FtsK is a DNA translocase that moves chromosomal DNA during bacterial cell division, and the target here was a sequence from the Bacillota protein, possibly a single domain. The site combined a helical surface, carrying both aromatic and charged side chains, with a short loop and the exposed edge of a strand.

Target sequence: MFIFFKRRFWNSGILDETFKSFCIGANVESAVVGTSITKYEIKLATGTKVSRVVNLSDDLALALAAKDTRIEAPIPGKSLVGVDIPNA

Starting nanobody sequence: EVQLVESGGGLVQPGGSLRLSCTASGMISSISIMGWYRQAPGNQRELAATIRSSGSTYYADSVKGRFTISRDKNTVYLQMNSLKPEDTAVYYCHLMTPIGPRRLRSYWGQGTQVTVSS

Backbone model:
């Protein structure tokens, strides 16, 4: 068991609740823990525009009490959007 | 590979009860979260309830006091009491679990229909 997964479960829940609060059809699909950032990979429901998630950057940072967030699109051909959150 | 097997949906009258169950087949971490989401026609999928491996629970306001989530290792249950027509939806089992030293992943069931109608 790795204690650092507990924080990532918590952050995943906050992300899902934030998407629900803004009526965005999106859920966390996976998280990849790096040394300085954690990348959350977000699955978009059919018909959900990527721009709606990108426009939430500041709201996501606030909800996670993070100094900054970065939205990036992962590998082309996927319905996944990346949200990079600095590790504490 | 983890698969989620759901059961317990059906047709019930308002005020009735149903119990959903879902079992994760395959190896999952002792630190994981399981739960239930639901999606009514024309709506986005929304969280109904979650339970962590520690036993800590969360409920959406729309179901508090009527739904009870419980868990026995790899099996999660949702007891739904005092059902209302607005509870009509496809209910999806959800699991988030470590799949490696640095990766978490979500898994979804195929969904089970709950219909509350007279």
């Amino acid at each position: 068991m790795f204690i650092f997964f507990k924080r990532r479960f918590w952050n995943s829940g906050i992300l899902d609740e934030t998407f629900k609060s803004f009526c965005i059809g999106a859920n966390v699909e996976s998280a990849v823990v790096g040394t300085s950032i954690t990348k959350y990979e977000i699955k978009l429901a059919t018909g959900t525009k990527v721009s709606r998630v990108v426009n939430l950057s500041d709201d996501l940072a606030l909800a996670l009490a993070a100094k900054d967030t970065r939205i990036e699109a992962p590998i082309p051909g996927k319905s996944l959007v990346g949200v990079d959150i600095p590790n504490a | 590979e983890v698969q989620l097997v759901e059961s317990g949906g059906g047709l019930v009258q308002p005020g009735g009860s149903l119990r959903l169950s879902c079992t994760a087949s395959g190896m999952i971490s002792s630190i994981s979260i399981m739960g239930w989401y639901r999606q009514a026609p024309g709506n986005q999928r929304e969280l109904a309830a979650t339970i962590r491996s520690s036993g800590s629970t969360y409920y959406a306001d729309s179901v508090k006091g009527r739904f009870t989530i419980s868990r026995d290792k790899n099996t999660v249950y949702l007891q739904m009491n005092s059902l209302k027509p607005e509870d009509t939806a496809v209910y999806y089992c959800h699991l988030m679990t470590p799949i490696g030293p640095r990766r978490l992943r979500s898994y979804w069931g195929q969904g089970t229909q709950v219909t509350v109608s007279s």

Nothing was measured at the bench: every structure and outcome came from a structure prediction model. Residues are numbered sequentially along each chain, without an antibody numbering scheme.

In the starting model, the nanobody's CDR3 ran along the strand, with R102, L104 and S106 making backbone hydrogen bonds to target V33, A31 and E29. Binder I31, I33, M96, P98 and L104 gathered around the target's helical F5 and F9. From the framework, Y37 hydrogen-bonded to target D16, E46 formed a salt bridge with target K20, and Q44 lay against the loop.

The first mutant, P98->V + S106->N, both in CDR3, scored below the starting design. P98 had rested on target F5, while S106 had hydrogen-bonded to the backbone of target V28 and E29. The mutant could not be placed reliably. Losing proline's rigidity or serine's compact fit might explain that, but the pair did not separate them.

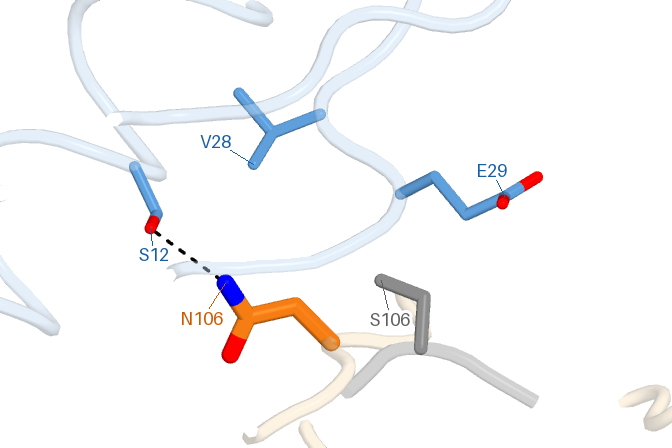
S106->N beside target S12, V28 and E29, with the old side chain gray, the new one orange and target residues blue. These views use one predicted model apiece and draw its polar contacts as dashes; the discussion ignores those that don't recur across predictions.

I31->V + R103->S was predicted to bind worse than the starting design. I31 in CDR1 had covered target M1, F2 and F5, and R103 in CDR3 had met target V32 and formed a salt bridge with E41. No dependable complex emerged. Valine offers less hydrophobic surface and serine has no charge, so either could have contributed.

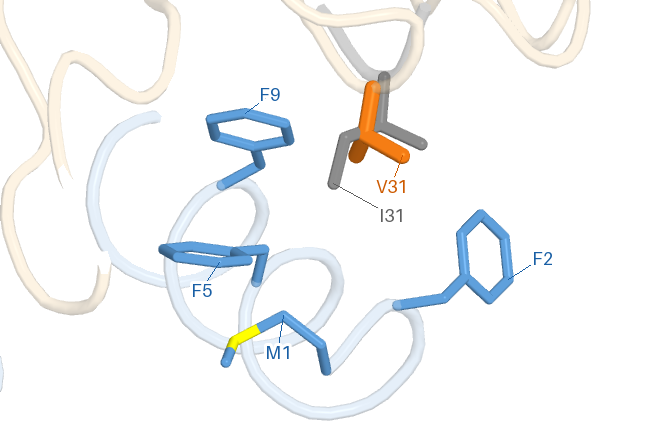
I31->V with target M1, F2, F5 and F9.

The CDR3 mutant M96->T + R105->A was less likely to bind, by the model. M96 had reached target F9, S12 and V28, whereas R105 only grazed E29 and S30. The new arrangement was uncertain, though a short, branched threonine would plausibly struggle to fill methionine's space between helix and strand.

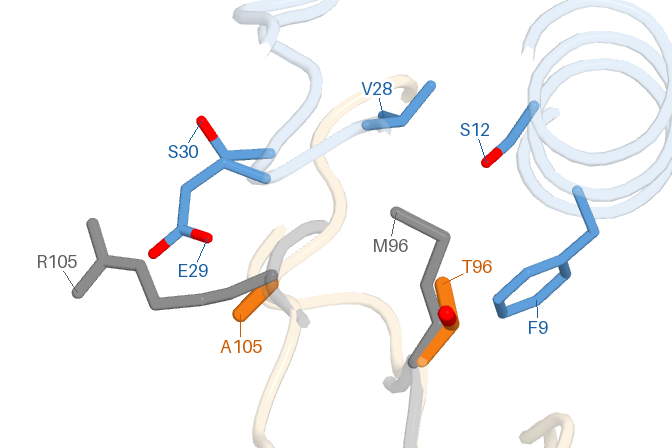
M96->T + R105->A laid onto the earlier pose, near target F9, S12, V28, E29 and S30.

S32->L + P98->I scored below the starting design. S32 in CDR1 had been at the fringe of target F9, and P98 had lain against F5. Both replacements were more hydrophobic, yet the model found no convincing placement, suggesting that extra hydrophobic bulk near these rings was not enough.

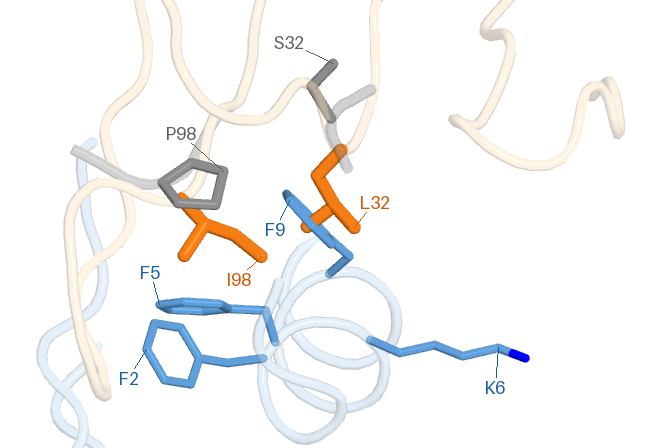
S32->L + P98->I laid onto the earlier pose, with target F2, F5, K6 and F9.

Y58->L, a single mutation in CDR2, was predicted to bind worse. The tyrosine had only brushed target E17, and with leucine the binding mode became uncertain. The loss belonged to this position, although so slight a contact did not explain it.

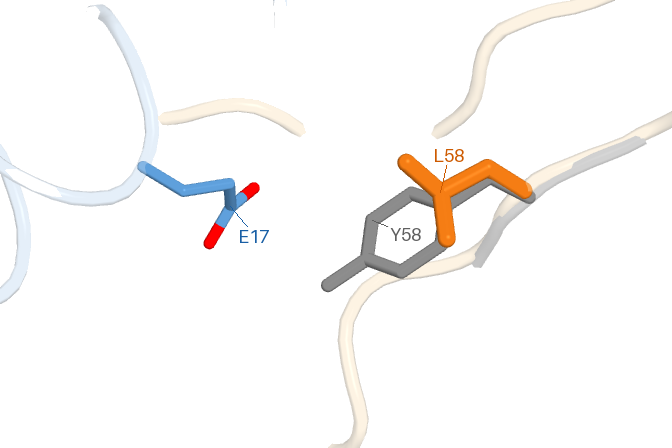
Y58->L laid onto the earlier pose beside target E17.

With M96->I + R105->S, the nanobody scored below the starting design. Methionine's contacts with target F9, S12 and V28, and arginine's light touch on the strand, gave way to an unresolved interface. Isoleucine preserves hydrophobicity, so shape may have mattered at 96, but the loss of R105 was another possible cause.

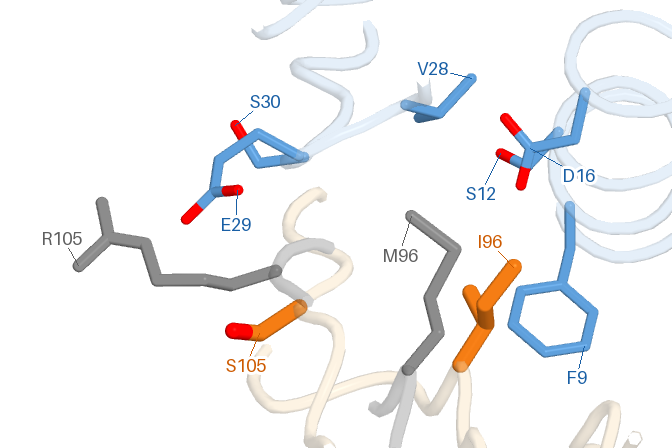
M96->I + R105->S among target F9, S12, D16, V28, E29 and S30.

S54->D + S56->D, in CDR2, was predicted to bind far better and became the best design so far. Neither position held a consistent target contact before or after, so direct contacts did not account for the gain. The added negative charge may have complemented the target's basic K6 and R8, or favored a useful loop conformation. Both aspartates were carried forward.

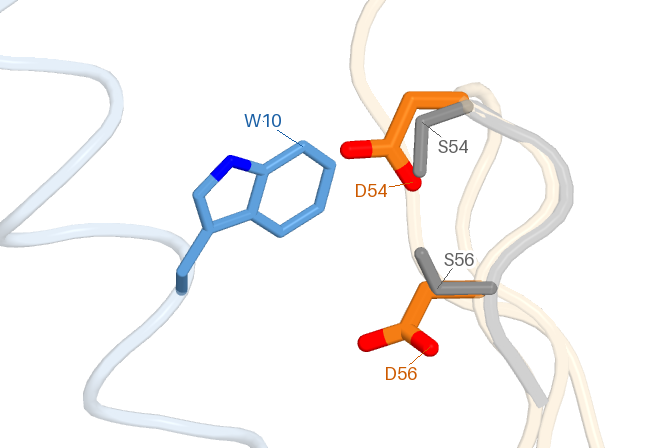
S54->D + S56->D near target W10, with the old binder laid onto the new pose.

S53->H scored below the best design so far. This CDR2 serine had made no persistent contact, and histidine just reached target K6 and F9. Those glancing contacts left the loss unexplained.

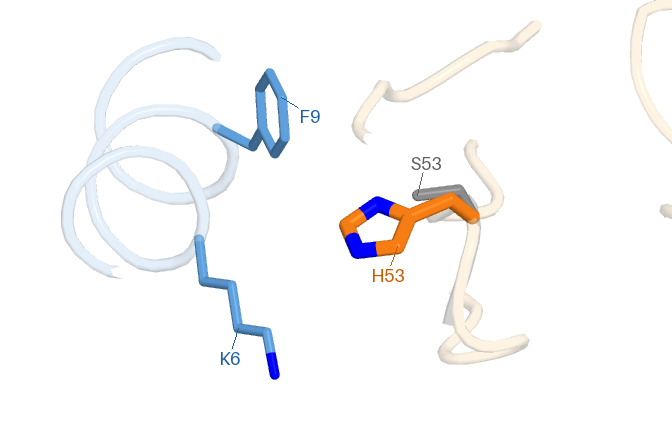
S53->H near target K6 and F9, with the old binder laid onto the new pose.

S32->D + S106->L scored about level with the best design so far and was not kept. The nanobody adopted a different pose, in which D32 lay against target F5, whereas serine had skimmed F9. L106 retained the backbone bond to target E29 and lost the hydrogen bond to V28, but met S12 and S30. The new packing may have offset that loss.

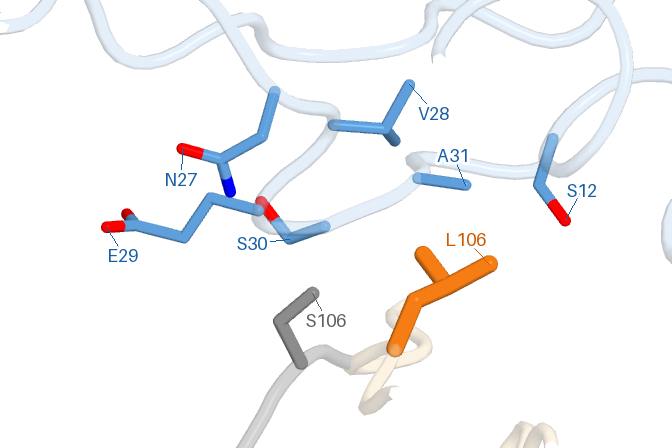
S106->L with target S12 and N27 through A31.

R102->I + L104->G was far less likely to bind, by the model. Both CDR3 residues had paired with the target strand, and L104 had also nestled against target F9 and A31. The mutant had no trustworthy placement. Glycine removes the side chain bridging helix and strand and loosens the backbone, a plausible cost, though the isoleucine could have contributed.

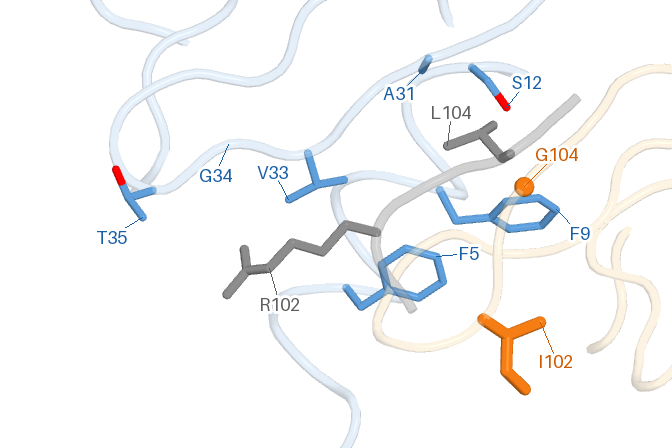
R102->I + L104->G laid onto the earlier pose, near target F5, F9, A31 and V33.

I31->V + M96->Y scored far below the best design so far. In that design, both I31 and M96 touched target F9, and M96 also met S12. The model could not settle on a complex. A rigid tyrosine ring may have crowded the space that methionine fitted, while valine shortened CDR1's reach.

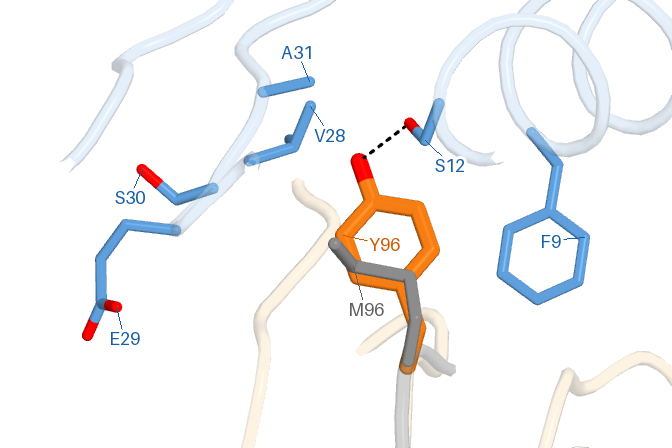
M96->Y with target F9, S12 and V28 through A31.

R102->G + R103->M was predicted to bind better, and both mutations joined the best design so far. G102 gave up arginine's packing against target V33 but kept the backbone hydrogen bond, which needs no side chain. M103, like the arginine before it, only grazed target F5 and A31. Elsewhere, binder Y37 gained contact with target N27, Y58 with K20, and Q44 hydrogen-bonded to the backbone of target T46. Shedding bulk or positive charge may have let the whole nanobody seat better.

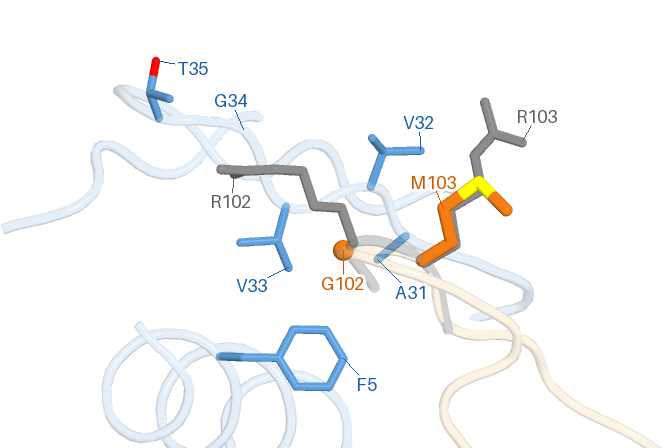
R102->G + R103->M beside target F5 and A31 through T35.

I31->L + G102->Y was predicted to bind far worse. I31 had by then been contacting target K6, F9 and W10, whereas leucine met F2 instead. Y102 kept the backbone bond to target V33 and added packing there, but the pose shifted. Binder Q44 gained hydrogen bonds to the target loop, while I33 lost target W10 and Y37 lost N27. The added contacts apparently did not repay those losses.

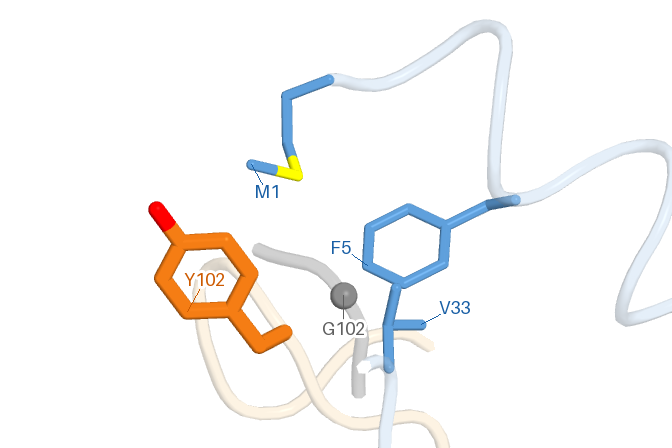
G102->Y with target M1, F5 and V33.

D54->L + M96->S came out far less likely to bind, by the model. D54 had lightly touched target W10, and M96 had sat against F9, S12 and V28. No reliable pose remained to inspect. The pair removed both a CDR2 charge and a central hydrophobic side chain, and either might have been costly.

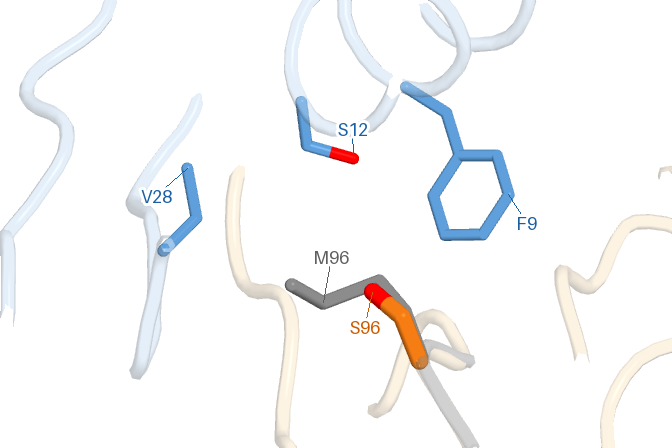
M96->S laid onto the earlier pose, with target F9, S12 and V28.

Y58->D + S106->V scored far below the best design so far. Y58 had lain along target E17 and K20, and S106 had hydrogen-bonded to the strand. The mutant's placement was uncertain. Aspartate could have been repelled by target E17, and valine lacks a hydroxyl to offer the V28 backbone.

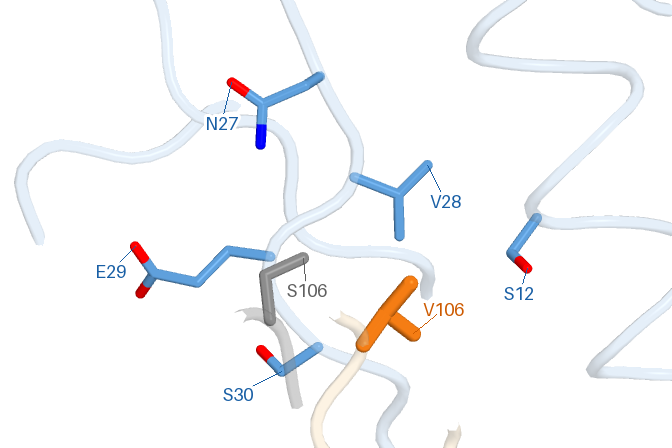
S106->V beside target S12 and N27 through S30.

For R52->A + L104->S, predicted binding was far worse. R52 in CDR2 had leaned on target W10, while alanine, in a different pose, merely skimmed F2 and K6. S104 kept the backbone bond to target A31 but lost leucine's packing with F9, S30 and A31. That backbone bond seemed insufficient once side-chain support was stripped from both positions.

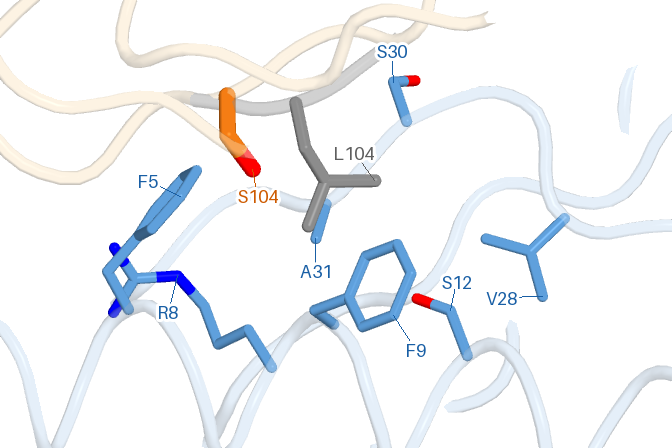
L104->S among target F5, R8, F9, S30 and A31.

P98->V + S106->Y was far less likely to bind, by the model. P98 had contacted target F5 and F9, and S106 had held the backbone of V28 and E29. With no credible complex, the cause remained open: tyrosine may have been too large beside the strand, or valine may have altered the shape of CDR3.

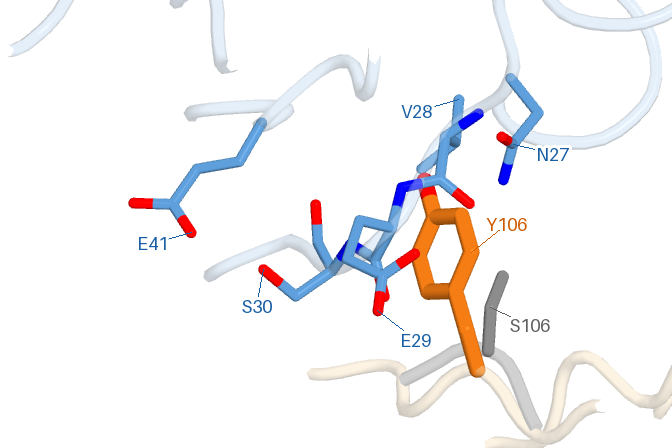
S106->Y laid onto the earlier pose, with target N27 through S30 and E41.

R52->Q scored above the best design so far and was kept. Glutamine preserved the contact with target W10 and added F9. As the pose shifted, binder I31 traded target K6 and W10 for F5, I33 lost W10, and framework Y37 and Q44 gained packing with target D16 and K20, respectively. A shorter, neutral side chain plausibly suited an aromatic patch next to the positive target K6.

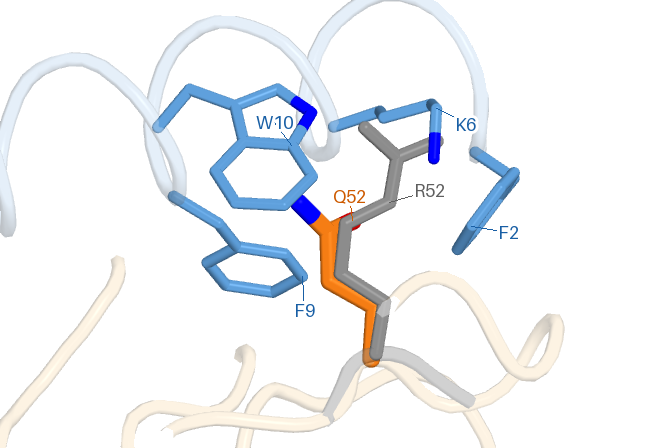
R52->Q near target F2, K6, F9 and W10, with the old binder laid onto the new pose.

The overall best design carried R52->Q + S54->D + S56->D + R102->G + R103->M. It was predicted to bind far better than the start, with a confidently modelled interface. Here both D54 and D56 formed salt bridges with target K6, contacts that had not been evident when they were introduced.

Final nanobody sequence: EVQLVESGGGLVQPGGSLRLSCTASGMISSISIMGWYRQAPGNQRELAATIQSDGDTYYADSVKGRFTISRDKNTVYLQMNSLKPEDTAVYYCHLMTPIGPGMLRSYWGQGTQVTVSS

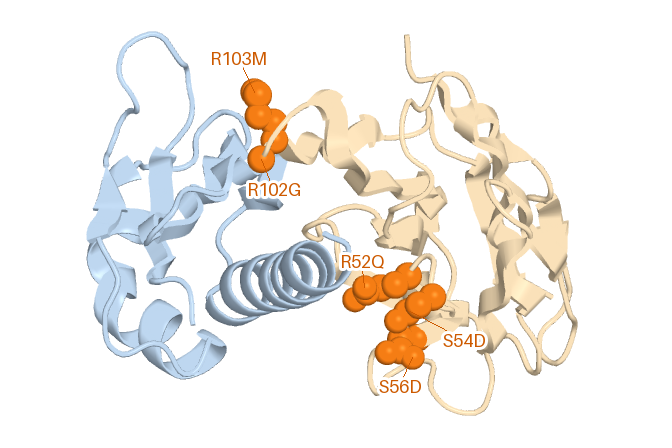
The final complex, with the target pale blue, the binder pale orange and side chains that differ from the start as orange spheres.

Taken together, the predictions favored a binder that covered target F5 and F9 with hydrophobic side chains, supplied by I31, I33, M96, P98 and L104, while pairing with the strand through the backbone at 102, 104 and 106. Glycine sufficed at 102 alongside M103, and serine at 106 added a hydrogen bond, although leucine was tolerated there together with S32->D. In CDR2, the model preferred neutral glutamine at 52 against target F9 and W10, aspartates at 54 and 56 near target K6, and tyrosine at 58 beside target E17. Framework Y37, Q44 and E46 supplied polar contacts but were never varied. The changes to avoid were histidine at 53, leucine at 58, and shrinking or reshaping the hydrophobic side chains at 31, 96, 98 and 104, though the evidence for that cluster came entirely from paired mutations.